# Notebook: a nanobody for a mixed-charge face of carbonic anhydrase

The target is a carbonic anhydrase from Acidobacteriota, possibly one domain of a longer protein. Enzymes of this family interconvert carbon dioxide and bicarbonate. Everything said here about structure and binding comes from computer prediction; nothing has been measured.

Target: MPSFQPQTKINAQPTDALVVFCSDHRFRAGIEEFLNQGLRLNENYDLLVIPGGPQCLTLVEYLPKFSWAGWRWFRFLVEAHDLKQLILVAHQDCGWYKDLPLHLHDSQEPRKRQEQDLRKAQKSLAKEFPDLNIQSYYAEYDAEGRINVEALES

Starting nanobody (VHH): QVQLVESGGGLVQAGGSLRLSCAASGRTFSTYNMGWFRQAPGKEREFVAAIQWNGRSTYYADSVKGRFTISRDNAKNTVYLQMNSLKPEDTAVYYCAAIQTFLEELLYKSAKYWGQGTQVTVSS

Structure prediction before any mutation:
Amino acid sequence: MPSFQPQTKINAQPTDALVVFCSDHRFRAGIEEFLNQGLRLNENYDLLVIPGGPQCLTLVEYLPKFSWAGWRWFRFLVEAHDLKQLILVAHQDCGWYKDLPLHLHDSQEPRKRQEQDLRKAQKSLAKEFPDLNIQSYYAEYDAEGRINVEALES
Amino acid sequence: QVQLVESGGGLVQAGGSLRLSCAASGRTFSTYNMGWFRQAPGKEREFVAAIQWNGRSTYYADSVKGRFTISRDNAKNTVYLQMNSLKPEDTAVYYCAAIQTFLEELLYKSAKYWGQGTQVTVSS
Repeated sequence: MPSFQPQTKINAQPTDALVVFCSDHRFRAGIEEFLNQGLRLNENYDLLVIPGGPQCLTLVEYLPKFSWAGWRWFRFLVEAHDLKQLILVAHQDCGWYKDLPLHLHDSQEPRKRQEQDLRKAQKSLAKEFPDLNIQSYYAEYDAEGRINVEALES
Repeated sequence: QVQLVESGGGLVQAGGSLRLSCAASGRTFSTYNMGWFRQAPGKEREFVAAIQWNGRSTYYADSVKGRFTISRDNAKNTVYLQMNSLKPEDTAVYYCAAIQTFLEELLYKSAKYWGQGTQVTVSS
């Protein structure tokens, strides 16, 4: 059978970091550059990549089965790897937030809704995992397509 | 909660060396990046050095590069600052801090827990 053999070898180092971000492809390479060069994670992190990113941890009232599934996967990853670092990344112009009914969130400021969801996720995570270092970031782009990743206060 | 206690400060002649220690108590020392900051009288607190939670990466202020070395021992919940070739300009209160994010531009702003400081005085 034909095959492809990458030059990159398996990373056998254990990880204690998990990153959660949205599946939007436009930000993927920029966020990975931020993770590896900015935060110096050097590919030593697990990923949970889904539409809406960290929002999967906060929608229990509206989408309880989706929220329960997200929390089950998250708990598995935390426990299986004894995680110490959790990195939550939201991004500008997120299609998931555009599809939500306006009555579920304040529609006037999409970034404010995303930041509110990150605060809810941080509160829930801190309650269940008090020893976990939780960090939140927001990715955006300018008119020339340059990406900037901003740290958010919890 | 993390409590941080600095030690090892004192009076030293220019060109001398000191080793600062920062003992951490609390549950989560190994989850935090650690840093040293300093404040001279009448000046704002400034960044000196930082080390990532896993010990793999460090940052240094330009004014101390090549003279100071930060290290950590997670088994002892301790971070160190080895200060060599000390100058009178290094005179300050030195603070240990637990830092949430290892993004260089935000090391000071993301410092979540602070020690009480230890005085370092370098005489000419």

Numbering runs sequentially along each chain, so it does not follow an antibody scheme.

The site poses a mixed problem. It offers target charges of both signs (D16 and D131, K84 and R40), a greasy patch around F34 and L39, and backbone groups at N133, I134 and Q135 that can hydrogen-bond. A binder has to satisfy all three without burying a charge unpaired. In the starting model, binder CDR1 works near D131 and K84, CDR2 near D16 and R40, and CDR3 along N133 to Y137 and into the greasy patch. Each step below mutates the current lead, meaning the best design so far.

## 1. W53Y with K109N

Binder W53, in CDR2, hydrogen-bonds to target D16 and rests against L41 and Q85. Binder K109, late in CDR3, has no steady contact with the target.

The pair is predicted to boost binding, and it becomes the current lead. Y53 keeps the hydrogen bond to D16 and now lies against D16, K84 and Q85, while N109 still touches nothing steadily. Tyrosine's smaller ring, with its polar hydroxyl, may suit this charged corner better than tryptophan, though K109N is not tested apart from it.

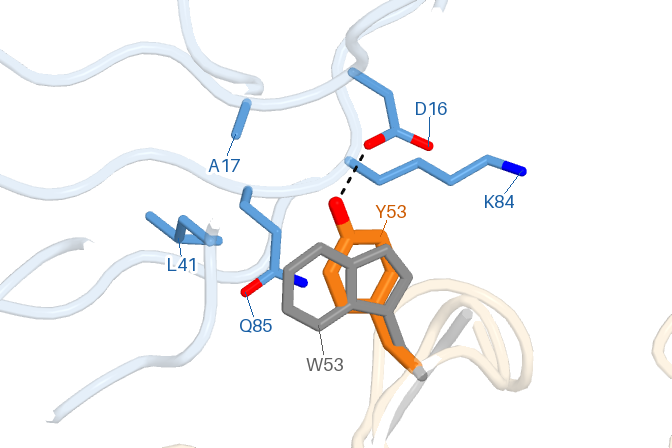
Close-up of W53Y, with the old side chain in gray, the new one in orange and target residues D16, A17, L41, K84 and Q85 in blue. Dashes in these pictures mark polar contacts in a single prediction; the description keeps to bonds found in a majority of the models.

## 2. Y53A with F102T

Y53 has the contacts just described: a hydrogen bond to D16 and packing against D16, K84 and Q85. Binder F102, in CDR3, lies against target R40. Both mutations replace an aromatic ring with a small side chain.

Together they are predicted to diminish binding severely, so the lead stays as it was. The model no longer places the binder with confidence, which leaves no new contacts to read. A likely reason is the loss of two aromatic surfaces at once; the pair does not say which matters more.

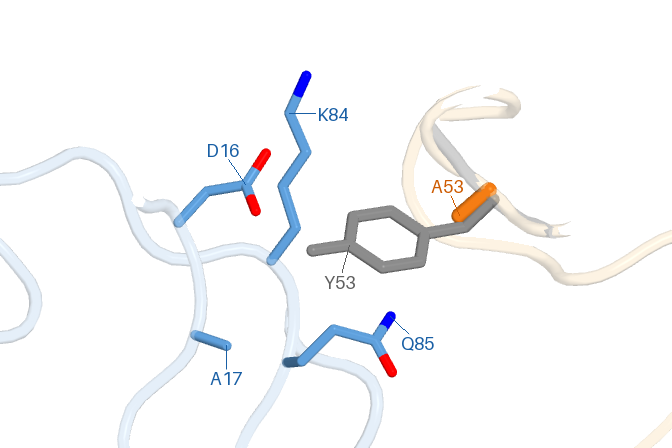
Close-up of Y53A laid onto the earlier design's pose, near target residues D16, A17, K84 and Q85.

## 3. T101S

This single mutation is in CDR3, where binder T101 hydrogen-bonds to target Y137. Serine keeps the hydroxyl and drops a methyl group.

The change is predicted to boost binding, and S101 joins the current lead. Its hydrogen bond to Y137 is the same as before, so the contacts do not explain the gain. Slightly less crowding is one possibility.

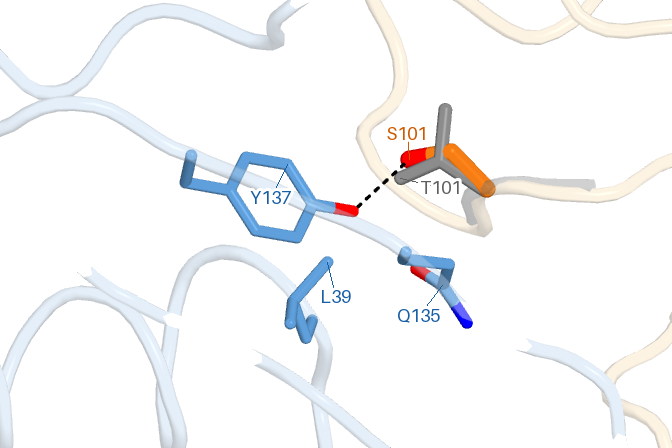
Close-up of T101S, with target residues L39, Q135 and Y137.

## 4. Y53D with I99D

Position 53 comes up again, with tyrosine still bonded to D16 and resting against D16, K84 and Q85. Binder I99, at the start of CDR3, makes only slight contact with target N133. Both mutations introduce a negative charge.

Predicted binding falls drastically, and the lead is unchanged. No trustworthy placement remains for either new residue. An aspartate at 53 would probably be repelled by target D16, but D99 could also be to blame.

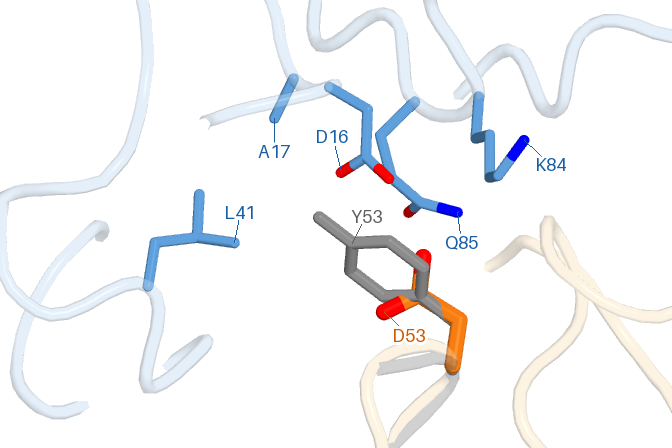
Close-up of Y53D laid onto the earlier design's pose, near target residues D16, A17, L41, K84 and Q85.

## 5. Y32F with Y53R

Binder Y32, in CDR1, touches target N133 lightly; phenylalanine removes only its hydroxyl. Y53, with its D16 bond and its packing on D16, K84 and Q85, becomes a positively charged arginine.

The pair is predicted to diminish binding by a large margin, and it is not carried forward. Yet R53 forms a salt bridge with D16 and both hydrogen-bonds to and packs against Q85, while F32 still grazes N133. Elsewhere, the backbone hydrogen bonds from T31 to Q85 and from T58 to R40 disappear. One inference is that pairing with D16 does not make up for the lost aromatic ring beside K84.

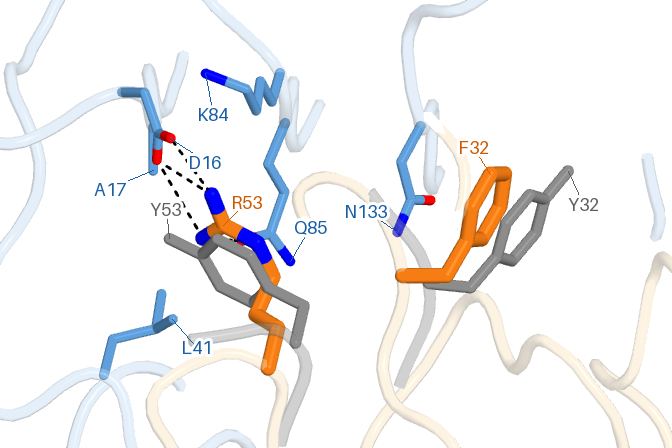
Close-up of Y53R and Y32F, with target residues D16, A17, L41, K84, Q85 and N133.

## 6. Q100T with L106T

Binder Q100 is a busy CDR3 residue. Its backbone hydrogen-bonds to target N133 and Q135, its side chain bonds to the backbone of I134, and it also packs against Q135. Binder L106, further along the loop, rests on target A151.

This combination is predicted to diminish binding greatly, and the lead stands. The binder's placement is no longer reliable. Threonine is shorter than glutamine and probably cannot reach the I134 backbone in the same way, though L106T may contribute too.

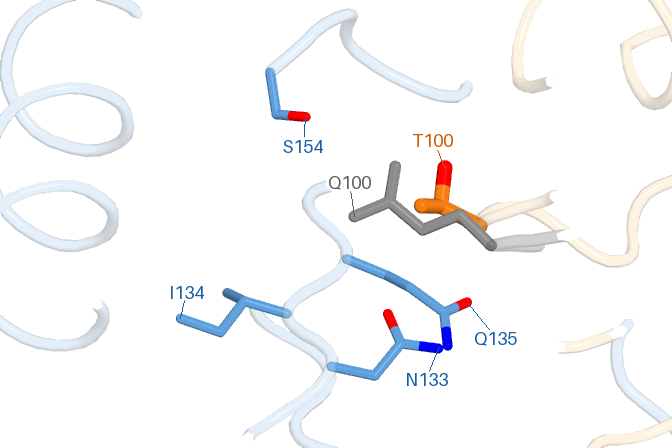
Close-up of Q100T, with target residues N133, I134, Q135 and S154.

## 7. R27L with L103R

Binder R27, in CDR1, forms a salt bridge with target D131. Binder L103, in CDR3, sits against target F34 and G38. The mutations remove a charge from the first position and put one into the second.

Predicted binding drops steeply, so neither mutation is kept. The model gives no dependable pose. The likely reason is charge in the wrong places: D131 loses its partner, and an arginine meets a greasy patch. The two effects cannot be separated.

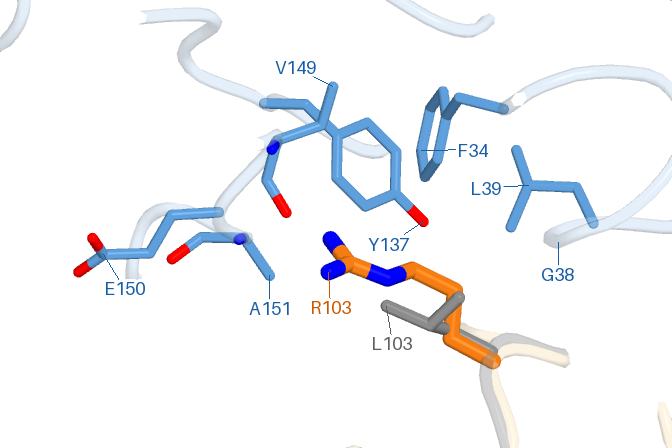
Close-up of L103R laid onto the earlier design's pose, near target residues F34, G38, L39, Y137, V149, E150 and A151.

## 8. R27K with Q52W

R27, the salt-bridge partner of D131, becomes lysine, which has the same charge. Binder Q52, in CDR2, uses its side chain to hydrogen-bond to the backbone of target L39 and R40, and it becomes tryptophan.

The outcome is again a large predicted loss, and the current lead holds. No confident contacts can be assigned. Tryptophan is bulky and lacks glutamine's amide, so it is a plausible culprit, but R27K is not cleared.

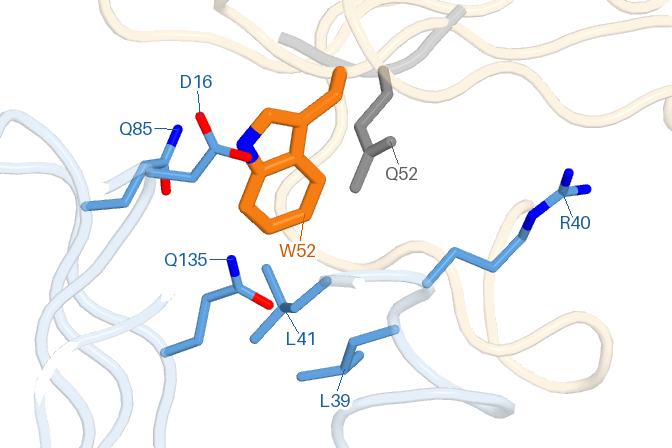
Close-up of Q52W, with target residues D16, L39, R40, L41, Q85 and Q135.

## 9. S30W with L103F

Binder S30, in CDR1, only brushes target K84. L103 rests against F34 and G38. Both mutations bring in a large aromatic ring.

The pair is predicted to diminish binding, though less drastically than a collapse of the pose would suggest, and it is set aside. W30 now packs against K84, F103 keeps its contact with F34 and G38, and Y32 gains packing on N133. These contacts look no poorer, so they do not explain the loss; added bulk may carry a cost they do not show.

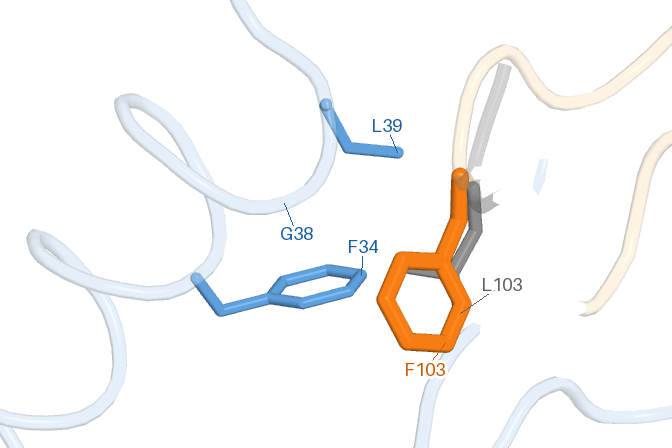
Close-up of L103F, with target residues F34, G38 and L39.

## 10. S57D with Y59F

Binder S57 and Y59, both in CDR2, lie against target R40. The first mutation adds a negative charge; the second removes a hydroxyl.

Predicted binding is essentially unchanged, and the lead is retained. D57 gains a salt bridge with R40 and F59 still packs there, but the backbone hydrogen bond from T58 to R40 is lost. The new charge pairing and the lost bond may roughly cancel.

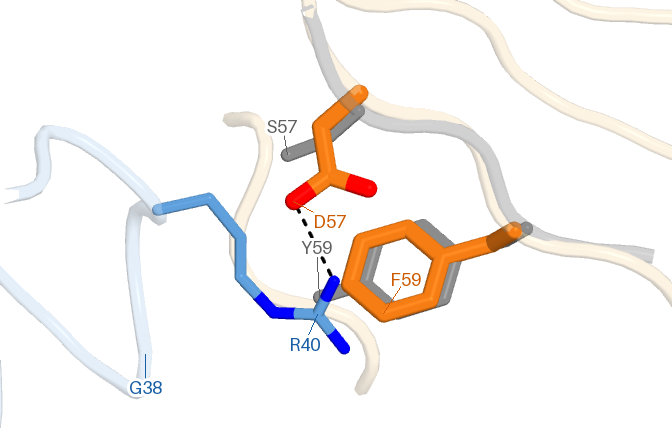
Close-up of Y59F and S57D, with target residues G38 and R40.

## 11. Y59H with I99K

Y59 packs against target R40, and I99 has its slight contact with N133. Here the tyrosine becomes histidine, and the isoleucine becomes a charged lysine.

Together they are predicted to diminish binding heavily, and the lead does not change. The pose is not reliable enough to list contacts. Histidine's smaller, more polar ring probably covers R40 less well, but K99 could be equally responsible.

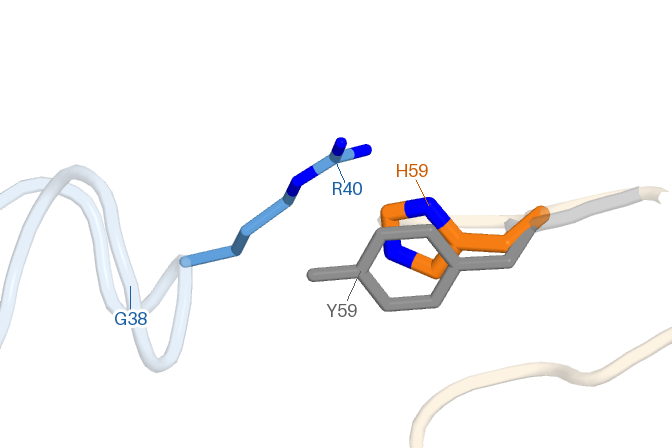
Close-up of Y59H laid onto the earlier design's pose, near target residues G38 and R40.

## 12. T31S with L106S

Binder T31, in CDR1, packs against target K84, and its backbone hydrogen-bonds to Q85 and N133. L106 rests on A151. Both become serine.

The pair is predicted to boost binding and becomes the current lead. S31 keeps all of T31's contacts, and its side chain adds a hydrogen bond to the backbone of D131. Nearby, S30 now hydrogen-bonds to K84 and Y32 packs on N133. In exchange, S106 only skims A151 and Q100 no longer packs against Q135. The extra polar contacts in CDR1 may account for the gain, though L106S is not isolated.

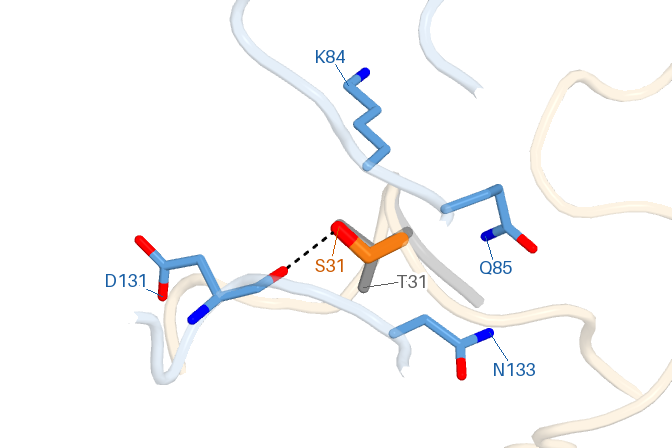
Close-up of T31S, with target residues K84, Q85, D131 and N133.

## 13. T58G with L103V

Binder T58, in CDR2, hydrogen-bonds to target R40 through its backbone. L103 occupies the patch at F34 and G38. Both mutations trim the side chain.

Predicted binding is diminished severely, and the lead remains. The modelled placement loses its reliability. Valine is shorter than leucine and probably fills the greasy patch less well; glycine's extra flexibility at 58 could also contribute.

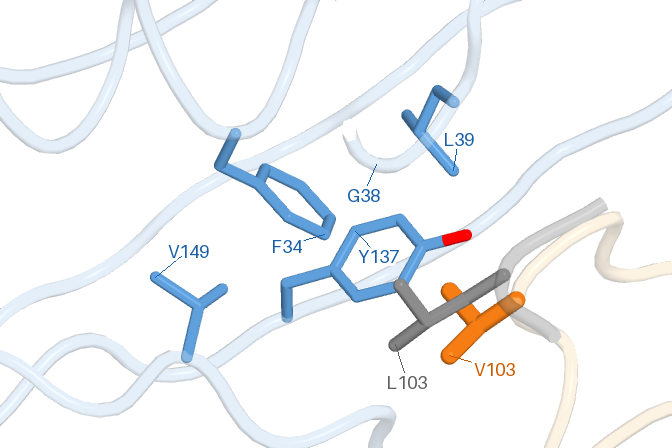
Close-up of L103V, with target residues F34, G38, L39, Y137 and V149.

## 14. Y32R with R56H

Y32 packs against target N133, and binder R56, in CDR2, hydrogen-bonds to target Q13.

These mutations are predicted to diminish binding strongly, and they are dropped. Neither R32 nor H56 makes a steady contact. Losses spread through CDR1: R27 no longer packs on D131, S30 loses its bond to K84, and the S31 backbone loses its bond to N133. Histidine is shorter than arginine and may not reach Q13, but the CDR1 losses point at least as much to position 32.

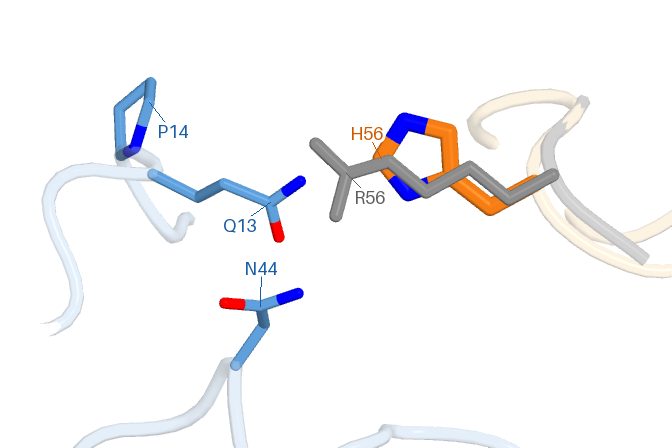
Close-up of R56H, with target residues Q13, P14 and N44.

## 15. S31T with S101T

Both mutations bring back threonine. S31 packs on K84, bonds through its backbone to Q85 and N133, and bonds through its side chain to the backbone of D131. S101 hydrogen-bonds to Y137.

The pair is predicted to diminish binding, so both serines stay. T31 loses the bond to D131, and S30 loses its bond to K84. T101 keeps its bond to Y137 and even packs against it. The thinner CDR1 network is a reasonable explanation, while position 101 may add a cost its contacts do not reveal.

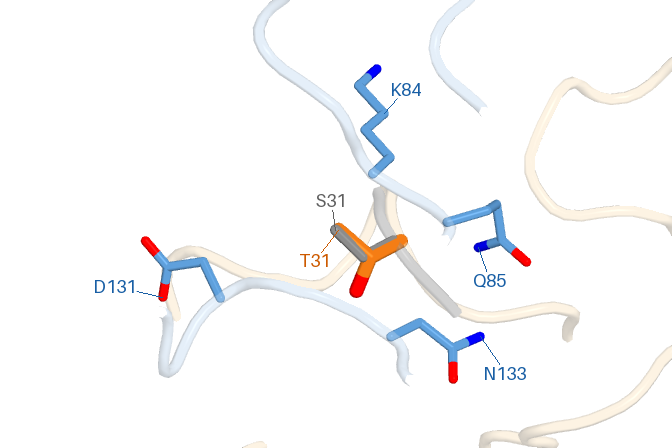
Close-up of S31T, with target residues K84, Q85, D131 and N133.

## The resulting design

The best design is the lead from step 12, which carries T31S, W53Y, T101S, L106S and K109N. It is predicted to bind far better than the starting nanobody, although the model is only moderately confident in its interface.

Final nanobody: QVQLVESGGGLVQAGGSLRLSCAASGRTFSSYNMGWFRQAPGKEREFVAAIQYNGRSTYYADSVKGRFTISRDNAKNTVYLQMNSLKPEDTAVYYCAAIQSFLEESLYNSAKYWGQGTQVTVSS

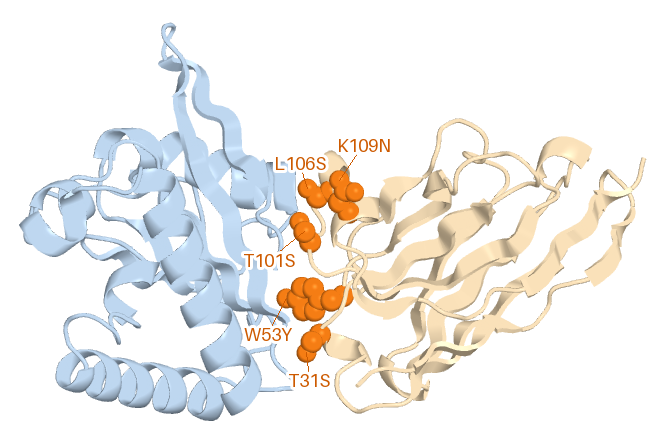
The whole final complex, with the target in pale blue, the binder in pale orange and the side chains that differ from the start as orange spheres.

## What this target wants from a binder

In CDR1, the predictions favor arginine at 27, opposite D131, and small serines at 30 and 31, which can hydrogen-bond around K84 and D131. Tyrosine at 32 is the safe choice: phenylalanine and arginine there both appear only in failing pairs.

In CDR2, they favor glutamine at 52 for the L39 and R40 backbone, and tyrosine at 53 between D16 and K84. Alanine, aspartate and arginine at 53 all belong to pairs that fail badly. A broad aromatic ring at 59 suits R40, and an acid at 57 looks tolerable. Arginine at 56 can reach Q13.

In CDR3, they favor glutamine at 100, serine at 101 and leucine at 103, against F34 and G38. Serine at 101 has the clearest support, because it was tested alone. Arginine, phenylalanine and valine at 103 all come in losing pairs. Leucine at 106 seems dispensable, since serine is accepted there.

The things to avoid are charge in the greasy patch, negative charge beside D16, and charged residues at 99. Most of these lessons rest on paired mutations, so single changes would be the best way to test them.